The target is an iron-sulfur cluster assembly accessory protein from Thermodesulfobacteriota.

Target sequence: MLEITVSAEVVKKFKSILSEENNEDAVFRIRETKVGGGCKSHMELRVGIDEREDPDEEQEIKVDGLPFVVSNEVIDSYGEKFSVAADENGMPAVKTPGRMPDCTRPSCSLGSA

Starting nanobody sequence: QVQLVESGGGVVQPGRSLRLSCAASGFTFSDYIMGWYRQAPGKQRELVARIYRVGKNTNYADSVKGRFTISRDNSKNTMYLQMNSLKPEDTAVYYCAAKDLFYGAVTNTYWGQGTQVTVSS

Predicted structure:
């Protein structure tokens, strides 16, 4: 079953964004995004405002009143558990606690994170 | 390199229509929320319309609702703004923008050079 944990800081920010959106169909989507040009391109999980696509191909859950969607493909690839918290720069960052997000780690020298 | 090129601006009489186009290259167009912004003389740049990644969902400034329609064709990497019932207060430079879906620093917004729209009274 889809589970998304969102930090209080991010909940506040997302509620403000959604209220300014003034759009009943707006959601927050966790999806893969191609990142890079450096040594290699890779896929990274990110969260941002988006729209519902196909209800048969994605799952929706409310977290503190915020609508989140994740495609079945992303769930198949990353599992059903996601966490969203602000990083050191204040940007929302997505982690999968049951699976290390190698595509989103900036350095492997720190070992398991 | 990212490029956003607006076209379709011009001088028209009140009540007439114009259609703006924004041709995009240098990035995966279908991954971005696209928008039109405008800046009138002596005013700050303001959002006119925004269209979500797939194009099912749109958002408009109150001043243009019911008159302007934003659309996108992801197969052509092009966004459009149909502007009907134009008013003198719509006179501005119109900018195409591609906005990063991620929330945080505003470093991933790309802008076009703008196209002038003038509605003579």

All structures and binding outcomes here are computed predictions, not assay measurements.

The starting nanobody serves as the reference, the best design so far. The first design mutates its asparagine 57 to tyrosine and phenylalanine 102 to leucine; the original residues touch target Glu51 and Arg46, respectively. With these mutations, the predicted interaction is essentially undisturbed, and neither is kept. Tyr57 retains a backbone hydrogen bond to target Glu51 and reaches Asn23, while Leu102 still meets target Arg46, so both seem adequate substitutes.

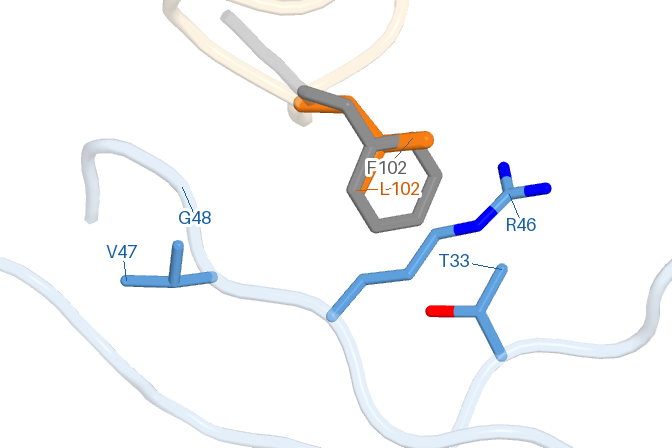
Phenylalanine 102 to leucine beside target Arg46, with the old side chain gray, the new one orange and target residues blue. Throughout, dashed lines are the polar contacts of just the one model drawn; the text follows the consensus of the predictions, so the two can differ.

Next come glycine 55 to isoleucine and asparagine 59 to leucine. The Gly55 backbone hydrogen-bonds to target Glu51, and Asn59 to target Glu21. The pair is predicted to strongly disfavor complex formation. No reliable pose emerges, but isoleucine may strain a turn suited to glycine, and leucine's side chain cannot hydrogen-bond.

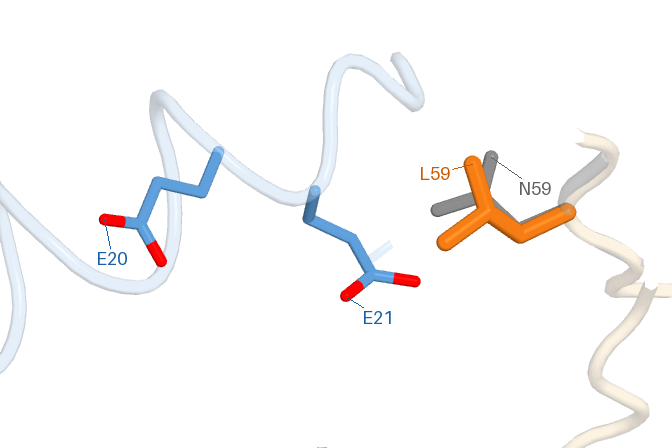
Asparagine 59 to leucine, overlaid on the reference pose near target Glu20 and Glu21.

Binder Tyr52 hydrogen-bonds to target Glu21 and lies against Asp50 and Glu51, while Asn57 also touches target Glu51. Tyrosine 52 to valine and asparagine 57 to glycine, when placed in the reference, unfavorably shift predicted binding. The resulting geometry is uncertain, though both smaller residues plausibly cover less of the target.

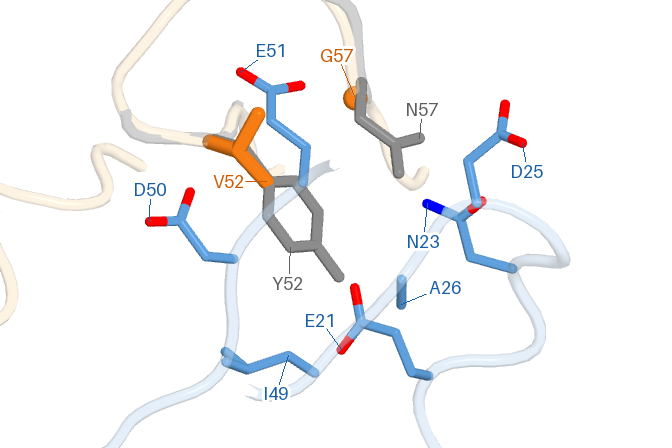
Tyrosine 52 to valine and asparagine 57 to glycine, overlaid on the reference pose near target Glu21 and Glu51.

Another design combines isoleucine 33 to leucine, tyrosine 52 to phenylalanine and phenylalanine 102 to arginine, at positions touching target Ile49, Glu21 and Arg46, respectively. This variant's predicted affinity sinks below the reference. Its contacts are unresolved, but Phe52 lacks the hydroxyl for bonding to target Glu21, and Arg102 could repel target Arg46.

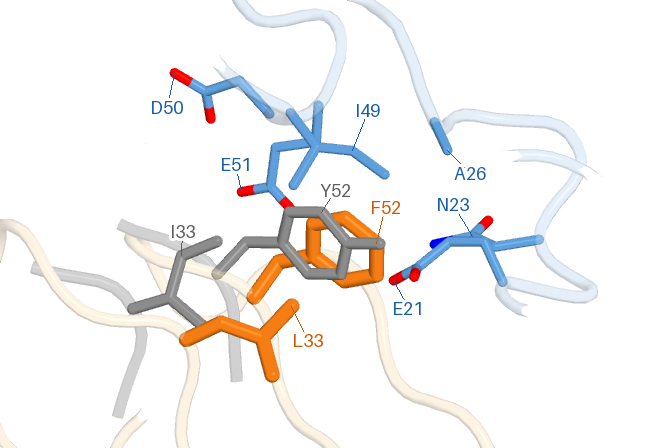
Tyrosine 52 to phenylalanine and isoleucine 33 to leucine, near target Glu21 and Ile49.

Binder Arg53 forms salt bridges with target Asp50 and Glu53, and Tyr103 rests on a hydrophobic target patch including Phe14, Ile17 and Phe28. Due to arginine 53 to leucine and tyrosine 103 to serine, the modelled interaction is severely undermined. The binder cannot be placed reliably, perhaps because it gives up charge pairing and hydrophobic burial at once.

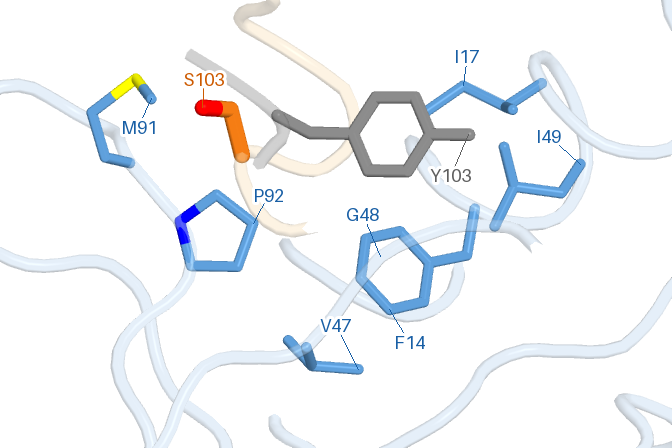
Tyrosine 103 to serine, near target Phe14 and Ile17.

The same salt bridges and hydrophobic patch are involved in arginine 53 to serine with tyrosine 103 to phenylalanine. This pair is expected to disfavor complex formation. There is no dependable structure to inspect, but since the ring survives at position 103, suspicion leans toward the missing arginine.

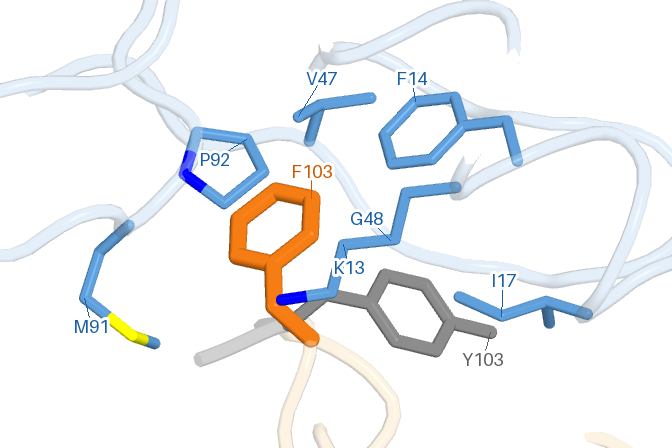
Tyrosine 103 to phenylalanine, near target Phe14, Ile17 and Met91.

The next design takes tyrosine 52 to arginine, lysine 56 to tyrosine and phenylalanine 102 to glutamate. Tyr52 hydrogen-bonds to target Glu21, Lys56 to target Glu51 and Glu53, and Phe102 leans on target Arg46. Placed in the reference, the trio shifts computed binding very unfavorably. The pose is unsettled, and losing both aromatic contacts may outweigh any new charge attraction.

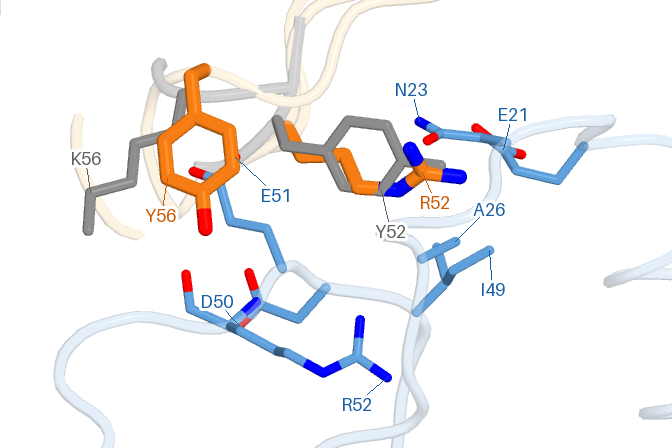
Tyrosine 52 to arginine and lysine 56 to tyrosine, overlaid on the reference pose near target Glu21 and Glu51.

Tyrosine 52 to serine and lysine 56 to asparagine again replace residues that hydrogen-bond to target Glu21, Glu51 and Glu53. The variant's expected affinity falls below the reference, still the starting nanobody. New contacts cannot be assigned, but serine is probably too short to stand in for tyrosine.

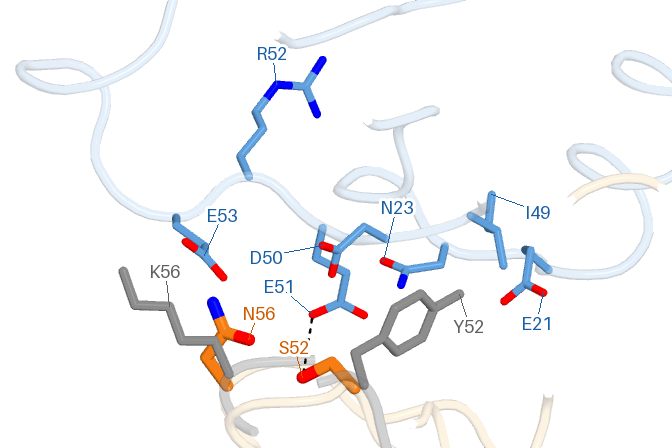
Tyrosine 52 to serine and lysine 56 to asparagine, near target Glu21, Glu51 and Glu53.

Now lysine 56 to isoleucine and asparagine 57 to threonine, both at contacts with target Glu51, accompany tyrosine 103 to leucine on the hydrophobic patch. Due to these mutations, the predicted interaction is reinforced, and this design becomes the reference. Ile56 and Thr57 keep their backbone bonds to target Glu51, and Thr57 adds a side-chain bond to it. Leu103 covers much of the old patch and gains a backbone-to-backbone hydrogen bond with target Val47. The added bonds may explain the gain, though no single mutation can be credited.

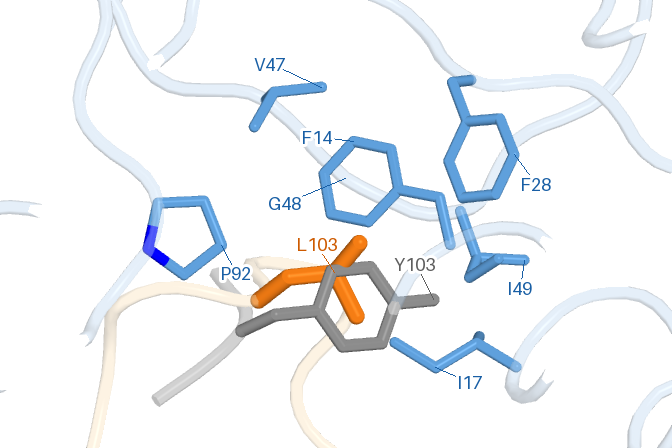
Tyrosine 103 to leucine, among target Phe14, Ile17, Phe28 and Val47.

Threonine 57 to tyrosine and leucine 103 to tyrosine replace those new partners of target Glu51 and Val47. The pair is predicted to leave complex formation largely unaffected and is not carried forward. Tyr57 keeps the backbone bond to target Glu51, bonds to the Asn22 backbone and touches Asn23, while Tyr103 rests only on target Ile17. Gains and losses may roughly cancel.

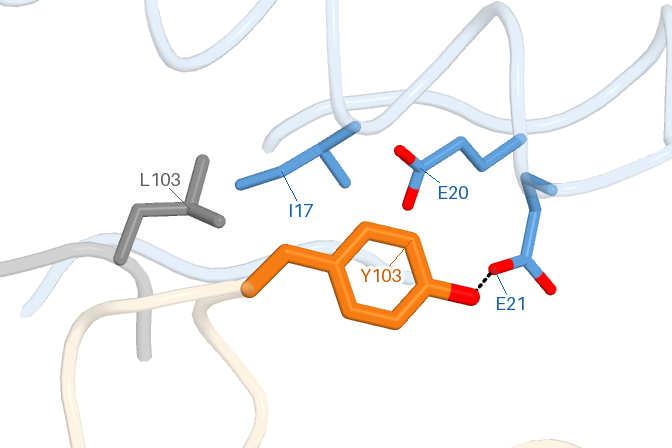
Leucine 103 to tyrosine near target Ile17, Glu20 and Glu21, with the old binder overlaid on the new pose.

Binder Ile56 holds target Glu51 through its backbone, whereas Lys99, in CDR3, has no consistent partner. Isoleucine 56 to leucine and lysine 99 to arginine, when placed in the reference, shift predicted binding very favorably, and both are carried forward. Leu56 keeps the same bond, and Arg99 forms a salt bridge with target Glu21. Nearby, Leu101 gains contact with target Ile49 and Phe102 with target Val47 and Gly48, although Leu103 leaves target Phe14. Arginine's longer reach may anchor the loop, but its effect is not isolated here.

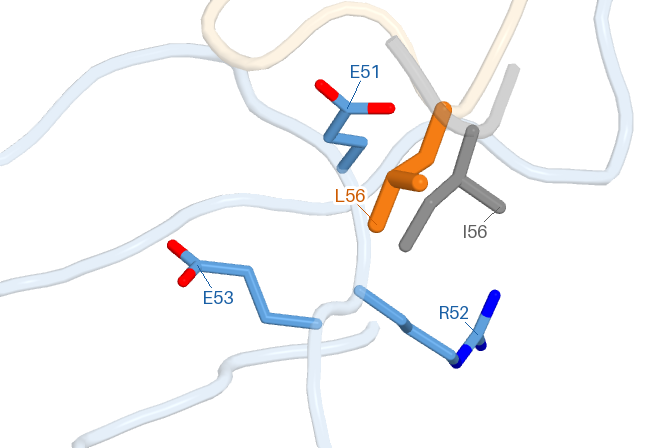
Isoleucine 56 to leucine, beside target Glu51, Arg52 and Glu53.

The following design takes arginine 50 to asparagine and phenylalanine 102 to alanine. Arg50 also pairs with target Glu21, and Phe102 now spans target Thr33, Arg46, Val47 and Gly48. The variant's computed affinity sinks far below the reference. Asn50 has no lasting contact, and Ala102 reaches only target Arg46. A new salt bridge from binder Asp100 to that arginine apparently cannot compensate.

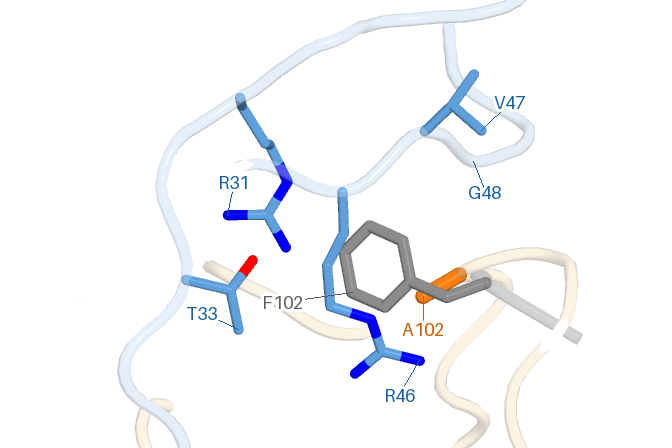
Phenylalanine 102 to alanine, near target Thr33, Arg46, Val47 and Gly48.

Binder Val54 sits against target Glu51 and Glu53, while Ala105 grazes target Ile17. Due to valine 54 to asparagine and alanine 105 to tyrosine, the modelled interaction is undermined. Yet Asn54 hydrogen-bonds to both glutamates and Tyr105 meets target Met91, so the contacts do not readily explain the decline.

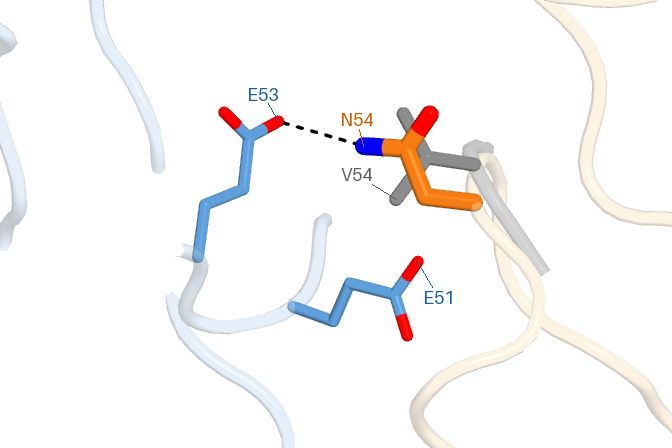
Valine 54 to asparagine, beside target Glu51 and Glu53.

Next are tyrosine 52 to tryptophan, glycine 55 to glutamine and glycine 104 to tyrosine. Tyr52 bonds to target Glu21, Gly55 to target Glu51, and Gly104 skims target Lys13, Ile17 and Met91. Together the mutations are expected to strongly disfavor complex formation. Trp52 spreads further but loses its hydrogen bond, Gln55 adds target Asp25 and Arg52, and Tyr104 touches target Met91. Binder Arg53 and Leu56 lose their backbone bonds to target Glu51, suggesting that the bulk displaces CDR2.

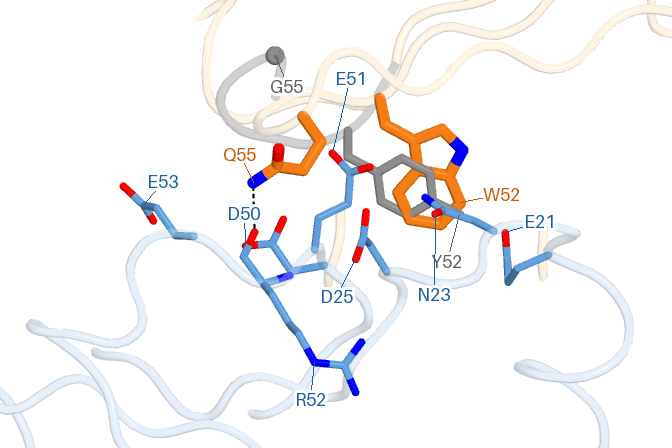
Tyrosine 52 to tryptophan and glycine 55 to glutamine, near target Glu21, Asp25 and Glu51.

Binder Ile33 only brushes target Glu21 and Ile49, and Leu103 now rests on target Met91. Isoleucine 33 to methionine and leucine 103 to valine, when placed in the reference, leave predicted binding about where it was, and neither is kept. Met33 lightly meets target Glu21, and Val103 grazes target Lys13 and Pro92. Both positions seem to tolerate modest hydrophobic swaps.

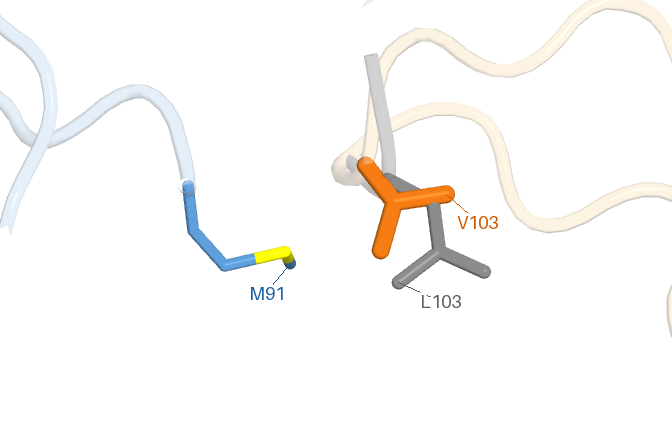
Leucine 103 to valine, beside target Met91.

Another design joins aspartate 31 to tryptophan, tyrosine 52 to asparagine and arginine 53 to asparagine. Asp31 pairs with target Arg31, Tyr52 with target Glu21, and Arg53 with target Asp50 and Glu53. The variant's predicted affinity drops far below the reference. No trustworthy arrangement results, plausibly because salt bridges in both CDR1 and CDR2 vanish along with the tyrosine ring.

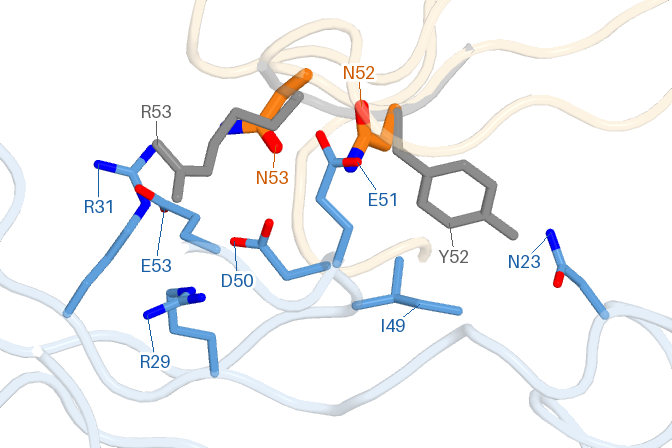
Tyrosine 52 to asparagine and arginine 53 to asparagine, overlaid on the reference pose near target Asp50 and Glu53.

Binder Val54 contacts target Glu51 and Glu53, and Phe102 covers the target strand around Val47. Due to valine 54 to threonine and phenylalanine 102 to glutamate, the computed interaction is weakened. Thr54 adds a hydrogen bond to target Glu51, and Glu102 forms a salt bridge with target Arg46 but loses the ring's other contacts. Polar bonds, which compete with water, may not repay the lost packing.

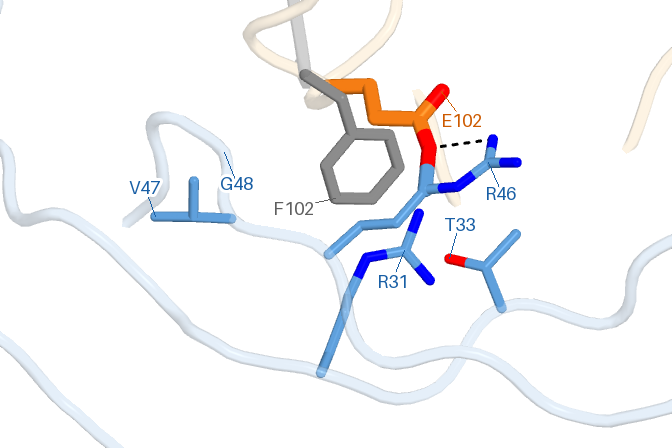
Phenylalanine 102 to glutamate, near target Thr33, Arg46 and Val47.

Tyrosine 52 to threonine and leucine 103 to tyrosine alter contacts with target Glu21 and Met91, respectively. The pair is predicted to strongly disfavor complex formation, and the pose is indeterminate. Since earlier designs accommodate Tyr103, losing Tyr52 is the likelier cause, although CDR3's contacts have shifted since then.

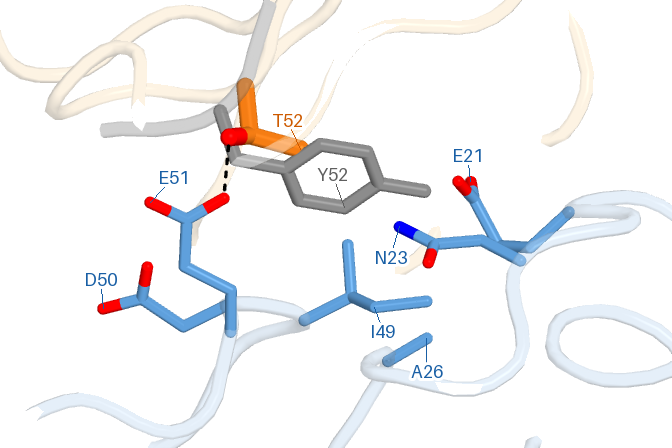
Tyrosine 52 to threonine, near target Glu21, Asp50 and Glu51.

Binder Asp31 and Arg99 form salt bridges with target Arg31 and Glu21, respectively, while Val54 touches target Glu51 and Glu53. Aspartate 31 to phenylalanine, valine 54 to tyrosine and arginine 99 to lysine, when placed in the reference, shift modelled binding very unfavorably. Without a credible pose the cause is uncertain, but phenylalanine cannot form a salt bridge, and Lys99 lacks a steady partner in the earlier reference.

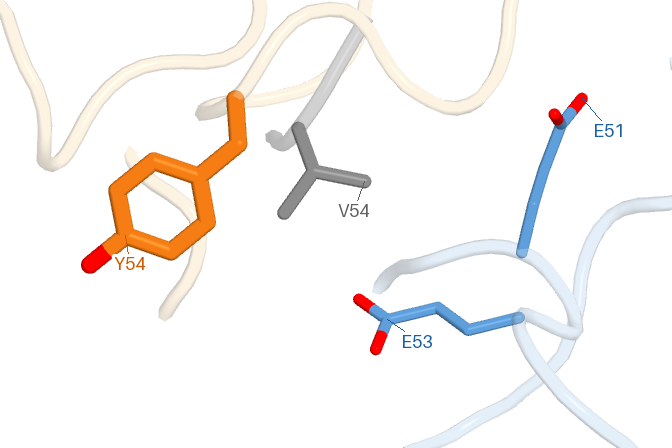
Valine 54 to tyrosine, beside target Glu51 and Glu53.

The best design overall carries lysine 56 to leucine, asparagine 57 to threonine, lysine 99 to arginine and tyrosine 103 to leucine. Its predicted binding is far better than the starting nanobody's, with moderate confidence in the modelled interface.

Final sequence: QVQLVESGGGVVQPGRSLRLSCAASGFTFSDYIMGWYRQAPGKQRELVARIYRVGLTTNYADSVKGRFTISRDNSKNTMYLQMNSLKPEDTAVYYCAARDLFLGAVTNTYWGQGTQVTVSS

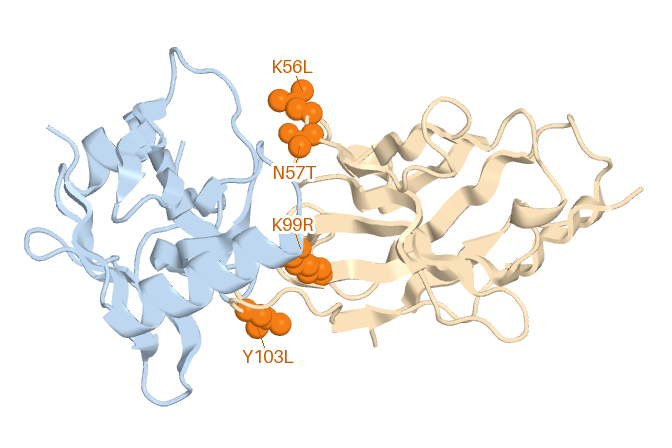
The whole final complex, with the target pale blue, the binder pale orange and side chains that differ from the start as orange spheres.

The predictions favor a binder that answers this target's acidic residues with arginine: Arg50 and Arg99 at target Glu21, and Arg53 at target Asp50 and Glu53. Binder Asp31 supplies the opposite charge for target Arg31. They also favor tyrosine at binder position 52, offering both a ring and a hydroxyl; every design replacing it fares worse, though always alongside other mutations. Binder residues 54 to 57 hold target Glu51 through their backbone, with Val54 and Gly55 best retained and Thr57 adding a side-chain bond.

In CDR3, the predictions favor hydrophobic side chains: Leu101 on target Ile49, Phe102 across the strand around target Val47, leucine or a similar residue at 103, and Val106 against target Ile17 and Glu20. They argue against removing salt bridges, crowding the CDR2 turn, or putting a tiny or charged residue at 102, even when the replacement brings new contacts.